# Side-chain recognition between a nanobody and an Enterobacter RNase A-like protein

The target is an RNase A-like domain-containing protein from Enterobacter, possibly a single domain of it.

Target sequence: MRTRLTNRPTLSGSSTFYNRHIAEDAISRALKFNASYIRNWAKTARSGSKLNIDFFAGKEIGFGIESATGPIIKSHKLRVVLELQFYNNKPYYVLTAFPVLR

Starting nanobody, numbered sequentially along the chain: QVQLQESGGGLVQAGDSLRLSCAASGRTSSIVVMGWFRQAPGKEREFVAGILLKTGNTHYADFVKGRFTISRDNVKNTVYLQMNSLKPEDTAVYYCAAMRFSYGPTDSGGVDYWGQGTQVTVSS

Folding the sequences together gives this model.
Amino acid sequence: MRTRLTNRPTLSGSSTFYNRHIAEDAISRALKFNASYIRNWAKTARSGSKLNIDFFAGKEIGFGIESATGPIIKSHKLRVVLELQFYNNKPYYVLTAFPVLR
Amino acid sequence: QVQLQESGGGLVQAGDSLRLSCAASGRTSSIVVMGWFRQAPGKEREFVAGILLKTGNTHYADFVKGRFTISRDNVKNTVYLQMNSLKPEDTAVYYCAAMRFSYGPTDSGGVDYWGQGTQVTVSS
Repeated sequence: MRTRLTNRPTLSGSSTFYNRHIAEDAISRALKFNASYIRNWAKTARSGSKLNIDFFAGKEIGFGIESATGPIIKSHKLRVVLELQFYNNKPYYVLTAFPVLR
Repeated sequence: QVQLQESGGGLVQAGDSLRLSCAASGRTSSIVVMGWFRQAPGKEREFVAGILLKTGNTHYADFVKGRFTISRDNVKNTVYLQMNSLKPEDTAVYYCAAMRFSYGPTDSGGVDYWGQGTQVTVSS
């Protein structure tokens, strides 16, 4: 499974992970799978830059909706947003992460 | 701002039923999903059940499907969790949760509003 790195517009909706363990596991696997790309980005991007990582987790990690009347959509994919700014002895940190529904 | 107030927790025996309520107040018009999470001692908070406010469509965690039923009262801005056939493993603080429909960039995913929690204790 390949993670597609993108600058696509943020999707509208509402979503949540089922629990913190599922969220942390999915985020950790997304970062590990993309480690080389993230390292290169961290060396070449300007401070304050953001990187979006879309990653297929391979299992159901949460749910959400794309409209107030639409179906509840079970999600197998997440977006992790990194910000390039020194924090906790690292050049970047996870700004946010959430299940994506497409 | 939205405030969520849970009620209905308590001490019961295994096999008993309990009904939790959560009343939403404040600027509730943007809320699209309400539901319940729980946190047992020494464990992380976990999803239990959710309901889409406009349609009544529901979603349940695998471990509670069949025993718990989520519902809502559109007039009272209140959601309920009917918990049947309770087990000692269901002992937890139960939190009401609400999610807004976000247009545009989402700064953080997840639940937008939490209640303070109500204790459910199931003795064997």

All structures and effects on binding described here come from computational prediction, not from laboratory measurement.

## 1. Positions 108 and 109

With aspartate in place of both Ser108 and Gly109 in the nanobody's CDR3, the modelled interaction gets weaker. The substitutions add neighbouring negative charges and remove a flexible glycine. Neither the starting design nor the variant docks reliably, so contacts cannot explain the loss, and the starting design remains the parent sequence.

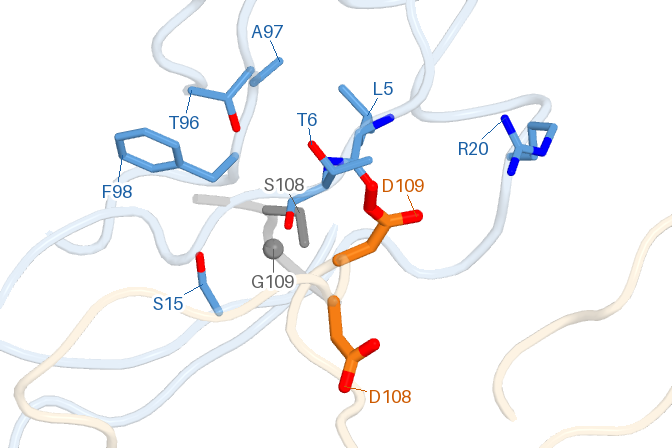
Aspartates replacing Ser108 and Gly109, shown with target Ser15, Arg20 and Phe98, with old side chains in gray, new ones in orange and target residues in blue. In every panel, a dashed line is a polar contact in that particular model; only those that persist from model to model count as bonds in the text.

## 2. Position 101

Tyrosine in place of Phe101, also in CDR3, weakens the modelled interaction. The aromatic ring gains a hydroxyl, which is costly to bury without a hydrogen-bonding partner. Whether that happens here is unknown, since the placement on the target stays uncertain. Phe101 is kept.

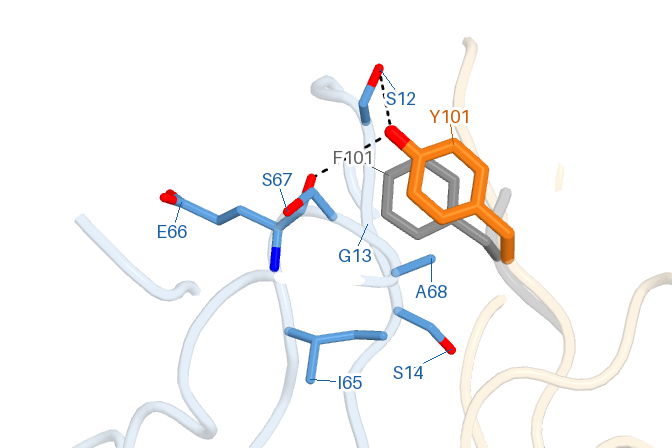
Tyrosine in place of Phe101, with target Gly13, Ile65, Glu66 and Ser67.

## 3. Position 108

This trial puts threonine in place of Ser108 in CDR3, and the modelled interaction gets weaker. Threonine keeps the hydroxyl and adds a methyl branch close to the backbone. With no dependable docking for either version, the cause is unresolved, and serine stays.

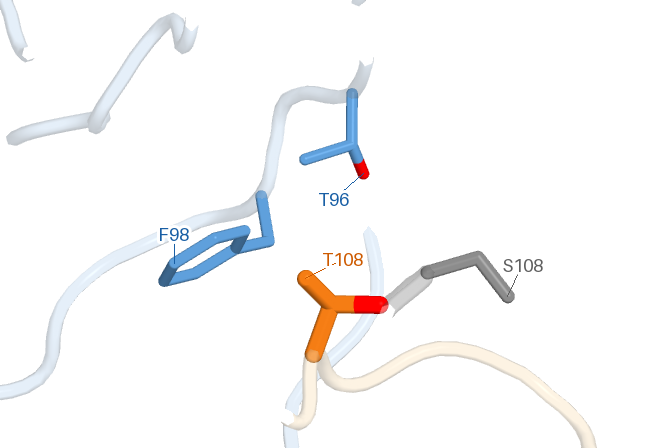
Threonine in place of Ser108, with target Thr96 and Phe98 and the old binder overlaid on the new pose.

## 4. Positions 99 and 106

Histidine in place of Met99 and valine in place of Thr106 together give a weaker modelled interaction. One CDR3 position trades a flexible, nonpolar chain for a polar ring, while the other loses a hydroxyl. The complex is still too ill-defined to show which matters, and both substitutions are dropped.

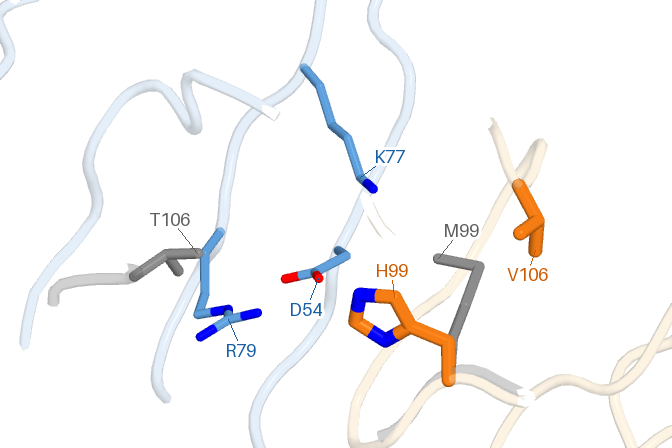
Histidine in place of Met99 and valine in place of Thr106, with target Asp54, Lys77 and Arg79 and the old binder overlaid on the new pose.

## 5. Positions 58 and 99

When phenylalanine stands in place of Thr58 in CDR2 and serine in place of Met99 in CDR3, the modelled interaction weakens. Again there are no trustworthy contacts to read. Both trials that remove Met99 fare poorly, which hints that its nonpolar chain is useful, although neither changes it alone. The parent sequence is unchanged.

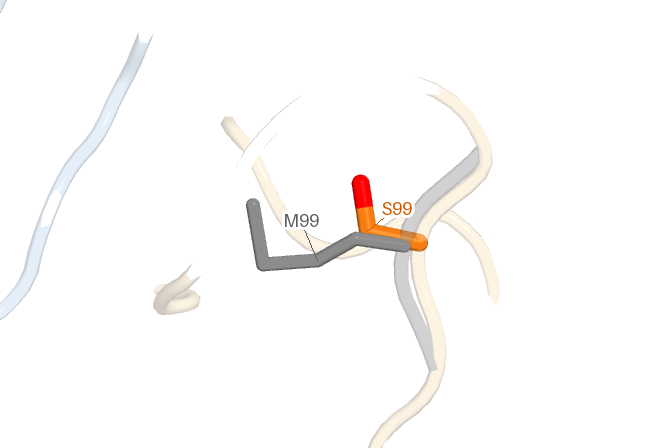
Serine in place of Met99, with the old binder overlaid on the new pose and no target residue near enough to draw.

## 6. Position 107

With serine in place of Asp107 in CDR3, the modelled interaction gets stronger. The nanobody now settles into a defined position, with Ser107 resting against the target's Phe98. A small, neutral side chain plausibly suits that aromatic surface better than a carboxylate, which must give up tightly held water to approach it. Ser107 enters the parent sequence.

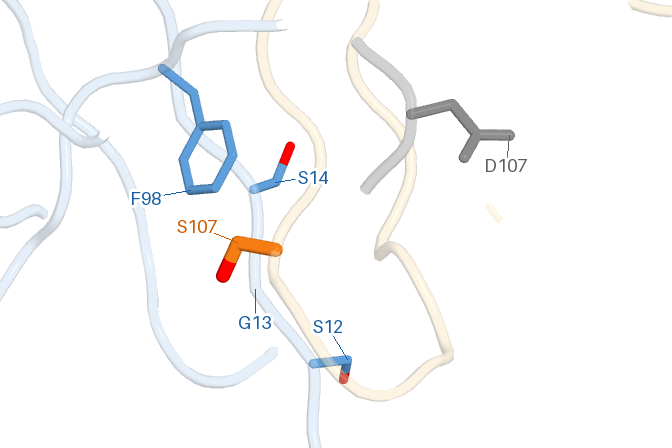
Serine in place of Asp107, with target Ser12, Gly13, Ser14 and Phe98 and the old binder overlaid on the new pose.

## 7. Position 111

Phenylalanine in place of Val111 in CDR3 strengthens the modelled interaction. Valine only grazes the target's Thr16, whereas the phenyl ring packs against both Thr16 and Phe63, which lie in strands of the target. The larger side chain probably covers nonpolar surface that valine is too short to reach. Phe111 is carried forward.

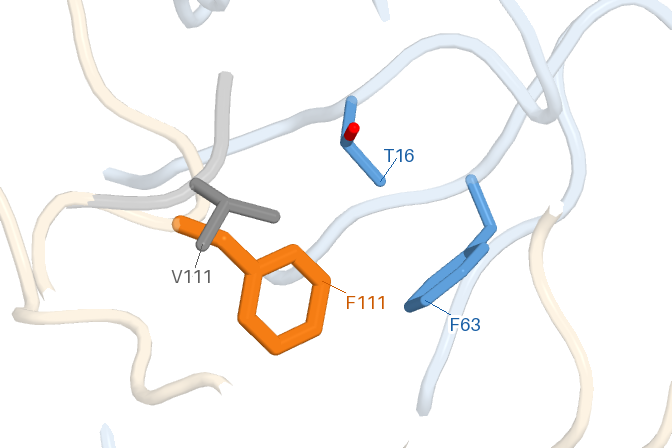
Phenylalanine in place of Val111, with target Thr16 and Phe63.

## 8. Positions 105 and 109

Leucine in place of Pro105 and tyrosine in place of Gly109, both in CDR3, make the modelled interaction much weaker. In the parent sequence, Pro105 brushes target Thr10 and Leu11, and Gly109 brushes target Ser14 and Ser15. Leu105 instead packs against target Pro9 and Tyr109 against target Phe98, while the nanobody's Leu52 moves from target Thr69 to Ile72.

The added packing does not account for the loss. Proline and glycine both shape a backbone, so replacing them may distort the loop and shift the whole nanobody. Neither substitution is kept.

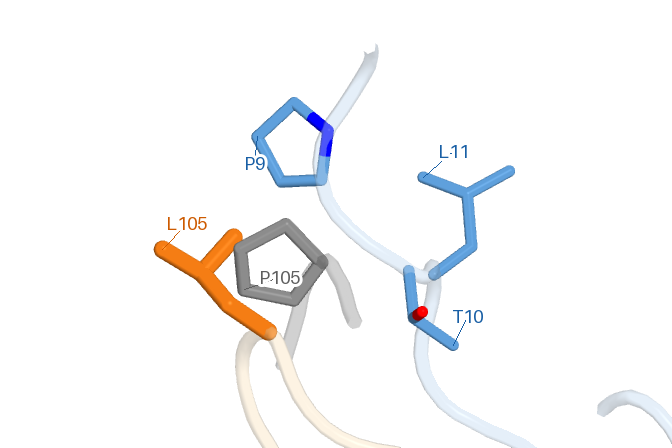
Leucine in place of Pro105, with target Pro9, Thr10 and Leu11.

## 9. Position 57

Serine in place of Asn57 in CDR2 yields a stronger modelled interaction. Either residue makes only glancing contact with target Ile72, so the local contacts say little about why. Elsewhere, the nanobody's Thr106 comes to rest on target Phe98, which suggests that the smaller side chain may allow a subtle reseating. Ser57 joins the parent sequence.

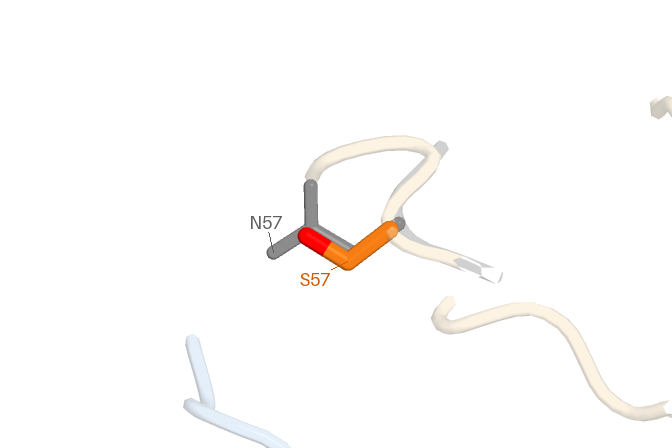
Serine in place of Asn57, with no target residue near enough to draw.

## 10. Positions 102 and 107

With tyrosine in place of Ser102 and arginine in place of Ser107 in CDR3, the modelled interaction is essentially unchanged. Position 102 keeps its hydrogen bond to target Gly13, which joins backbone to backbone and needs no particular side chain. Ser107 by now also bonds to the Gly13 backbone, whereas arginine merely skims target Thr96 and Phe98. The nanobody's Thr106 loses its packing against Phe98 as well. These contacts may be dispensable, or the substitutions may offset each other. Both serines stay.

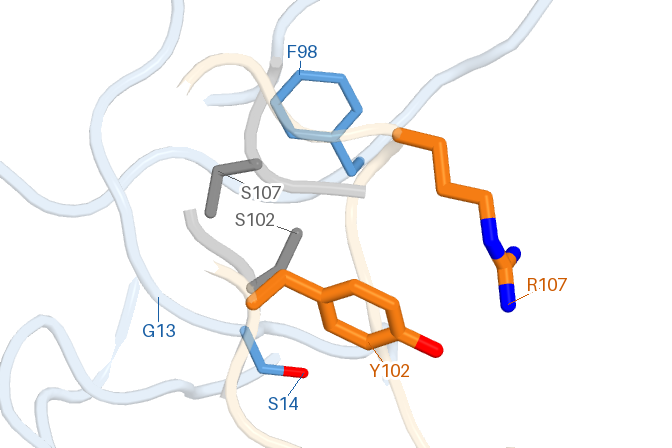
Tyrosine in place of Ser102 and arginine in place of Ser107, with target Gly13, Ser14 and Phe98.

## 11. Positions 101 and 102

The modelled interaction gets stronger with leucine in place of Phe101 and proline in place of Ser102 in CDR3. Leucine gives up the phenylalanine's contact with target Ser12 but still packs against Gly13, Ile65, Glu66 and Ser67, so this site does not appear to need an aromatic ring. Proline, which has no backbone NH, packs against target Gly13 where serine made a hydrogen bond. Its ring may also hold the loop in a suitable shape. The two contributions cannot be separated, and both substitutions are retained.

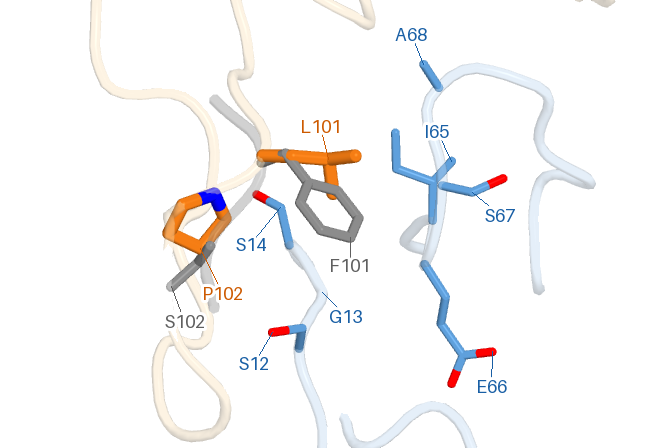
Leucine in place of Phe101 and proline in place of Ser102, with target Gly13, Ile65, Glu66 and Ser67.

## 12. Position 106

Serine in place of Thr106 in CDR3 leaves the modelled interaction about where it was. Threonine now lies lightly against target Pro9 and Thr10, and serine just as lightly against Leu11 and Ser12. The methyl group seems to count for little at this edge of the interface. The parent sequence keeps threonine.

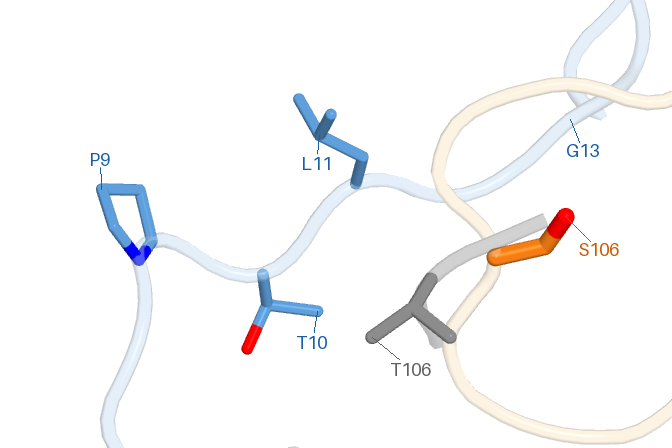
Serine in place of Thr106, with target Pro9, Thr10 and Leu11.

## 13. Positions 101 and 110

Methionine in place of Leu101, combined with glutamine in place of Gly110, weakens the modelled interaction. The contacts differ at only one of these CDR3 positions. Methionine meets the same target residues as leucine: Gly13, Ile65, Glu66 and Ser67. Gly110, however, uses its backbone to hydrogen-bond with target Ser14 and the backbone of Ser15, and glutamine retains only a faint touch on Ser15. The lost bonding is the likelier cause, though methionine's greater flexibility could contribute. Both substitutions are discarded.

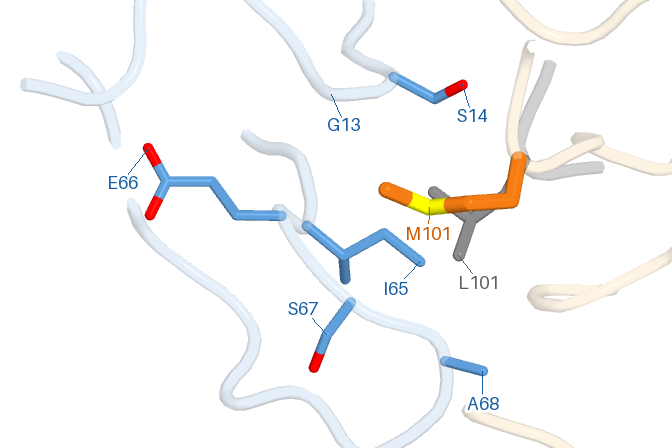
Methionine in place of Leu101, with target Gly13, Ile65, Glu66 and Ser67.

## 14. Positions 54 and 110

With threonine in place of Lys54 in CDR2 and leucine in place of Gly110 in CDR3, the modelled interaction becomes far weaker. In the parent sequence, Lys54 lies against the target loop at Ala68 and Thr69, and Gly110 bonds to the target strand at Ser14 and Ser15. The variant no longer has a well-defined docking position. Threonine may be too short for the loop, or leucine too bulky and nonpolar for the strand. Neither is adopted.

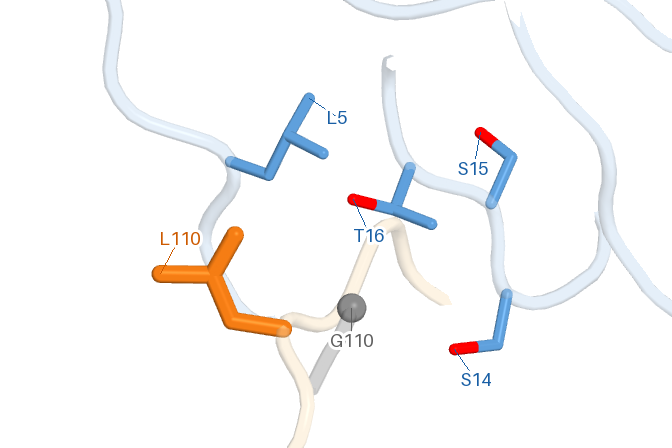
Leucine in place of Gly110, with target Ser14, Ser15 and Thr16.

## 15. Position 59

Tyrosine in place of His59 in CDR2 sharply weakens the modelled interaction. Histidine hydrogen-bonds to target Tyr18 and packs among Tyr18, Phe63, Ile72 and Lys74. Tyrosine keeps all of this and adds a hydrogen bond to target Glu60, so the contacts do not explain the result. The longer side chain may fit this site only with strain, a cost that an extra hydrogen bond need not repay. His59 remains.

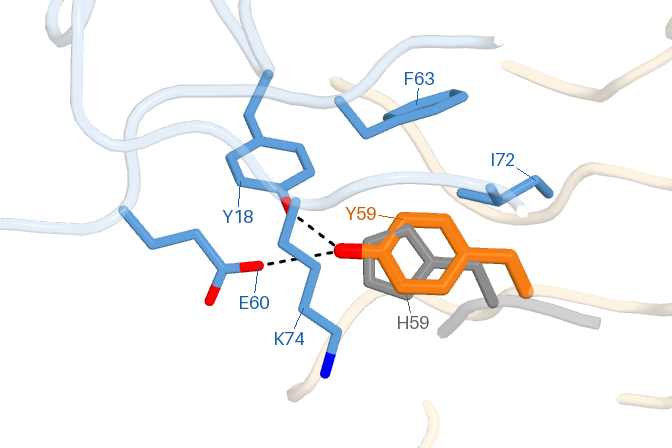
Tyrosine in place of His59, with target Tyr18, Glu60, Phe63, Ile72 and Lys74.

## 16. Positions 32 and 110

Alanine in place of Val32 in CDR1 and aspartate in place of Gly110 in CDR3 make the modelled interaction stronger. Valine packs against target Ile65 and Ala68, while alanine only just reaches Ile65. Aspartate gives up the glycine's bonds to target Ser14 and Ser15, but it hydrogen-bonds to Thr16 and packs against it. The nanobody's neighbouring Gly109 takes over backbone pairing with Ser15.

CDR3 thus appears to keep its hold on the strand while gaining a new polar partner. That is a plausible source of the gain, but the smaller Ala32 could also ease the fit. Both pass into the parent sequence.

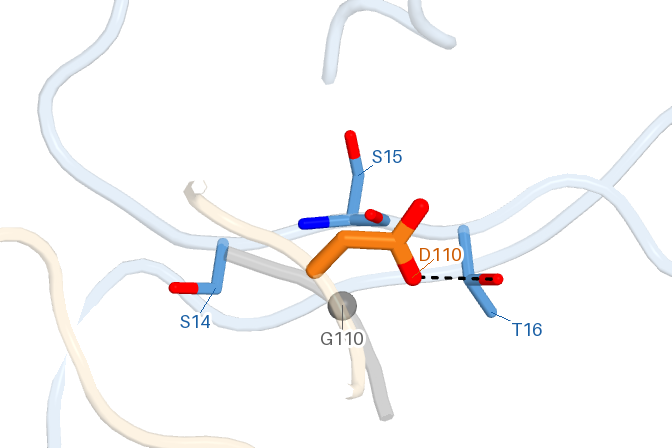
Aspartate in place of Gly110, with target Ser14, Ser15 and Thr16.

## 17. Position 110

With glutamine in place of Asp110 in CDR3, the modelled interaction gets weaker. The hydrogen bond and packing with target Thr16 disappear, leaving only marginal contact with Ser14 and Ser15. Because this substitution is made alone, it shows that the model prefers aspartate to glutamine here. A short carboxylate probably meets the threonine at a better distance than a longer, neutral amide. Asp110 is kept.

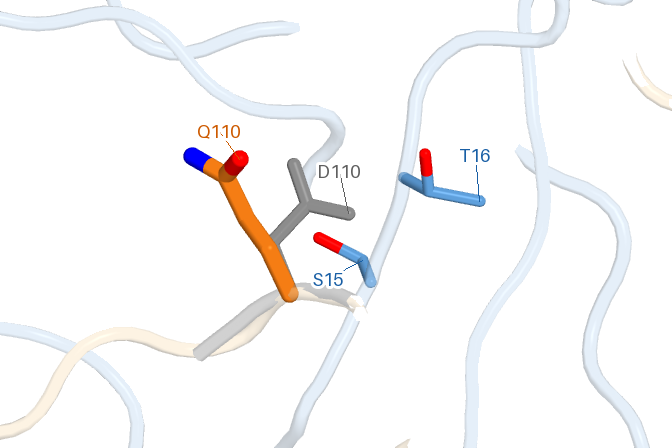
Glutamine in place of Asp110, with target Ser15 and Thr16.

## 18. Position 104

Leucine in place of Gly104 in CDR3 gives a much weaker modelled interaction. The glycine has no consistent contact with the target, yet without it the nanobody cannot be placed reliably. The effect is probably structural: glycine permits tight turns and close packing that leucine does not, and the loop may need these to present its contact residues. Gly104 stays.

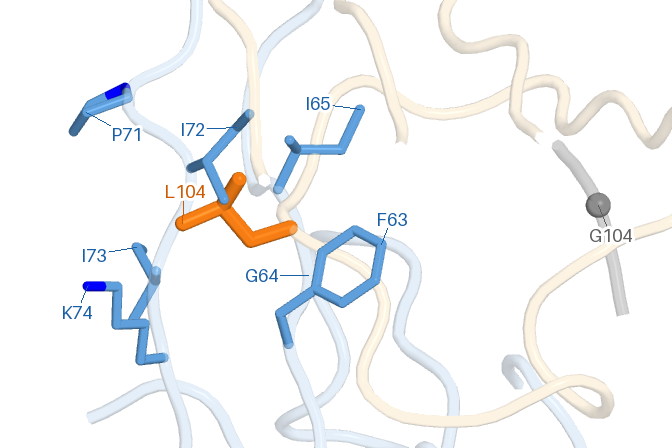
Leucine in place of Gly104, with target Phe63, Ile65 and Ile72 and the variant overlaid on the earlier design's pose.

## 19. Positions 52 and 105

When methionine is put in place of Leu52 in CDR2 and leucine in place of Pro105 in CDR3, the modelled interaction weakens. Leu52 packs against target Ala68 and Thr69. Methionine keeps Ala68 but leaves Thr69 for Ile65, Gly70 and Ile72. Position 105 stays peripheral, exchanging a light touch on target Thr6 for similar contact with Thr10 and Leu11. The nanobody's His59 also gains packing against target Tyr18, and its Ser108 against target Phe98.

As in trial 8, a weaker prediction accompanies the removal of Pro105 and the departure of residue 52 from Thr69. Either could be responsible, and the parent sequence stands.

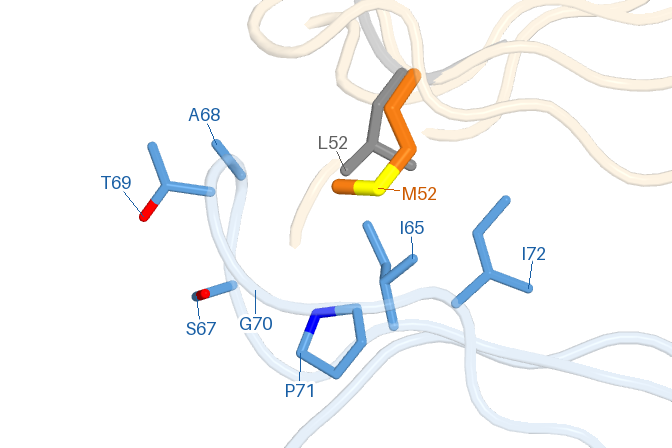
Methionine in place of Leu52, with target Ile65, Ala68, Thr69, Gly70 and Ile72.

## The resulting nanobody

The best design overall is that of trial 16, which carries Ala32, Ser57, Leu101, Pro102, Ser107, Asp110 and Phe111. Its modelled interaction is far stronger than that of the starting design, and its interface is predicted with confidence.

Final sequence: QVQLQESGGGLVQAGDSLRLSCAASGRTSSIAVMGWFRQAPGKEREFVAGILLKTGSTHYADFVKGRFTISRDNVKNTVYLQMNSLKPEDTAVYYCAAMRLPYGPTSSGDFDYWGQGTQVTVSS

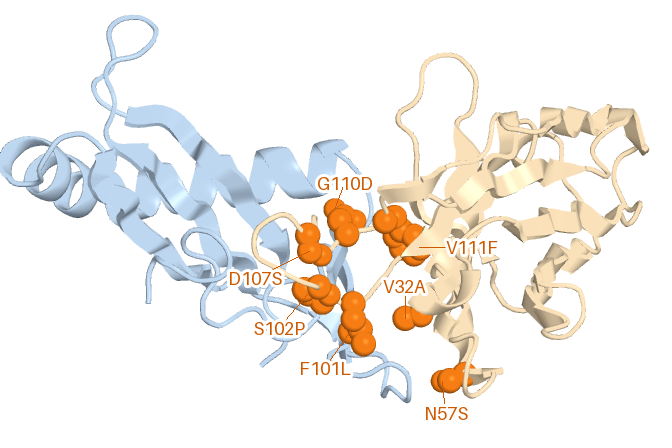
The whole final complex, with the target in pale blue, the nanobody in pale orange and the side chains that differ from the start as orange spheres.

## What the predictions favor against this target

CDR3 holds the target's Gly13 and the strand from Ser14 to Thr16. The nanobody's Met99 lies along the strand, Pro102 rests on Gly13, and the backbones of Arg100 and Gly109 hydrogen-bond to Ser14 and Ser15, respectively. The predictions favor a short acidic side chain at position 110 to engage target Thr16, and an aromatic ring at 111 to cover Thr16 and Phe63. A neutral serine is preferred to aspartate at 107, although it is not among the main final contacts.

The target segment from Ile65 to Thr69 is met by packing. The nanobody's Val33 and Leu101 contact Ile65, with Leu101 extending to Ala68. Its Leu52 and Lys54 cover Ala68 and Thr69, and Thr55 also touches Thr69. Aliphatic surface seems to suit this region.

The nanobody's His59 bonds to target Tyr18 and packs against Phe63, Ile72 and Lys74, and this compact polar ring is strongly preferred to tyrosine. In the framework, Phe47 pairs its backbone with target Tyr18 and packs against Tyr18 and Phe63, while Glu44 bonds to the backbone of target Arg20 and His21. Neither framework residue is varied in these trials.

The predictions argue against tyrosine at nanobody position 59, leucine at 104 and glutamine at 110. Evidence from paired substitutions also suggests keeping Leu52, Lys54, Met99, Pro105 and Gly109. Overall, they favor side chains that fit closely and preserve the shape of CDR3 over those that merely add contacts.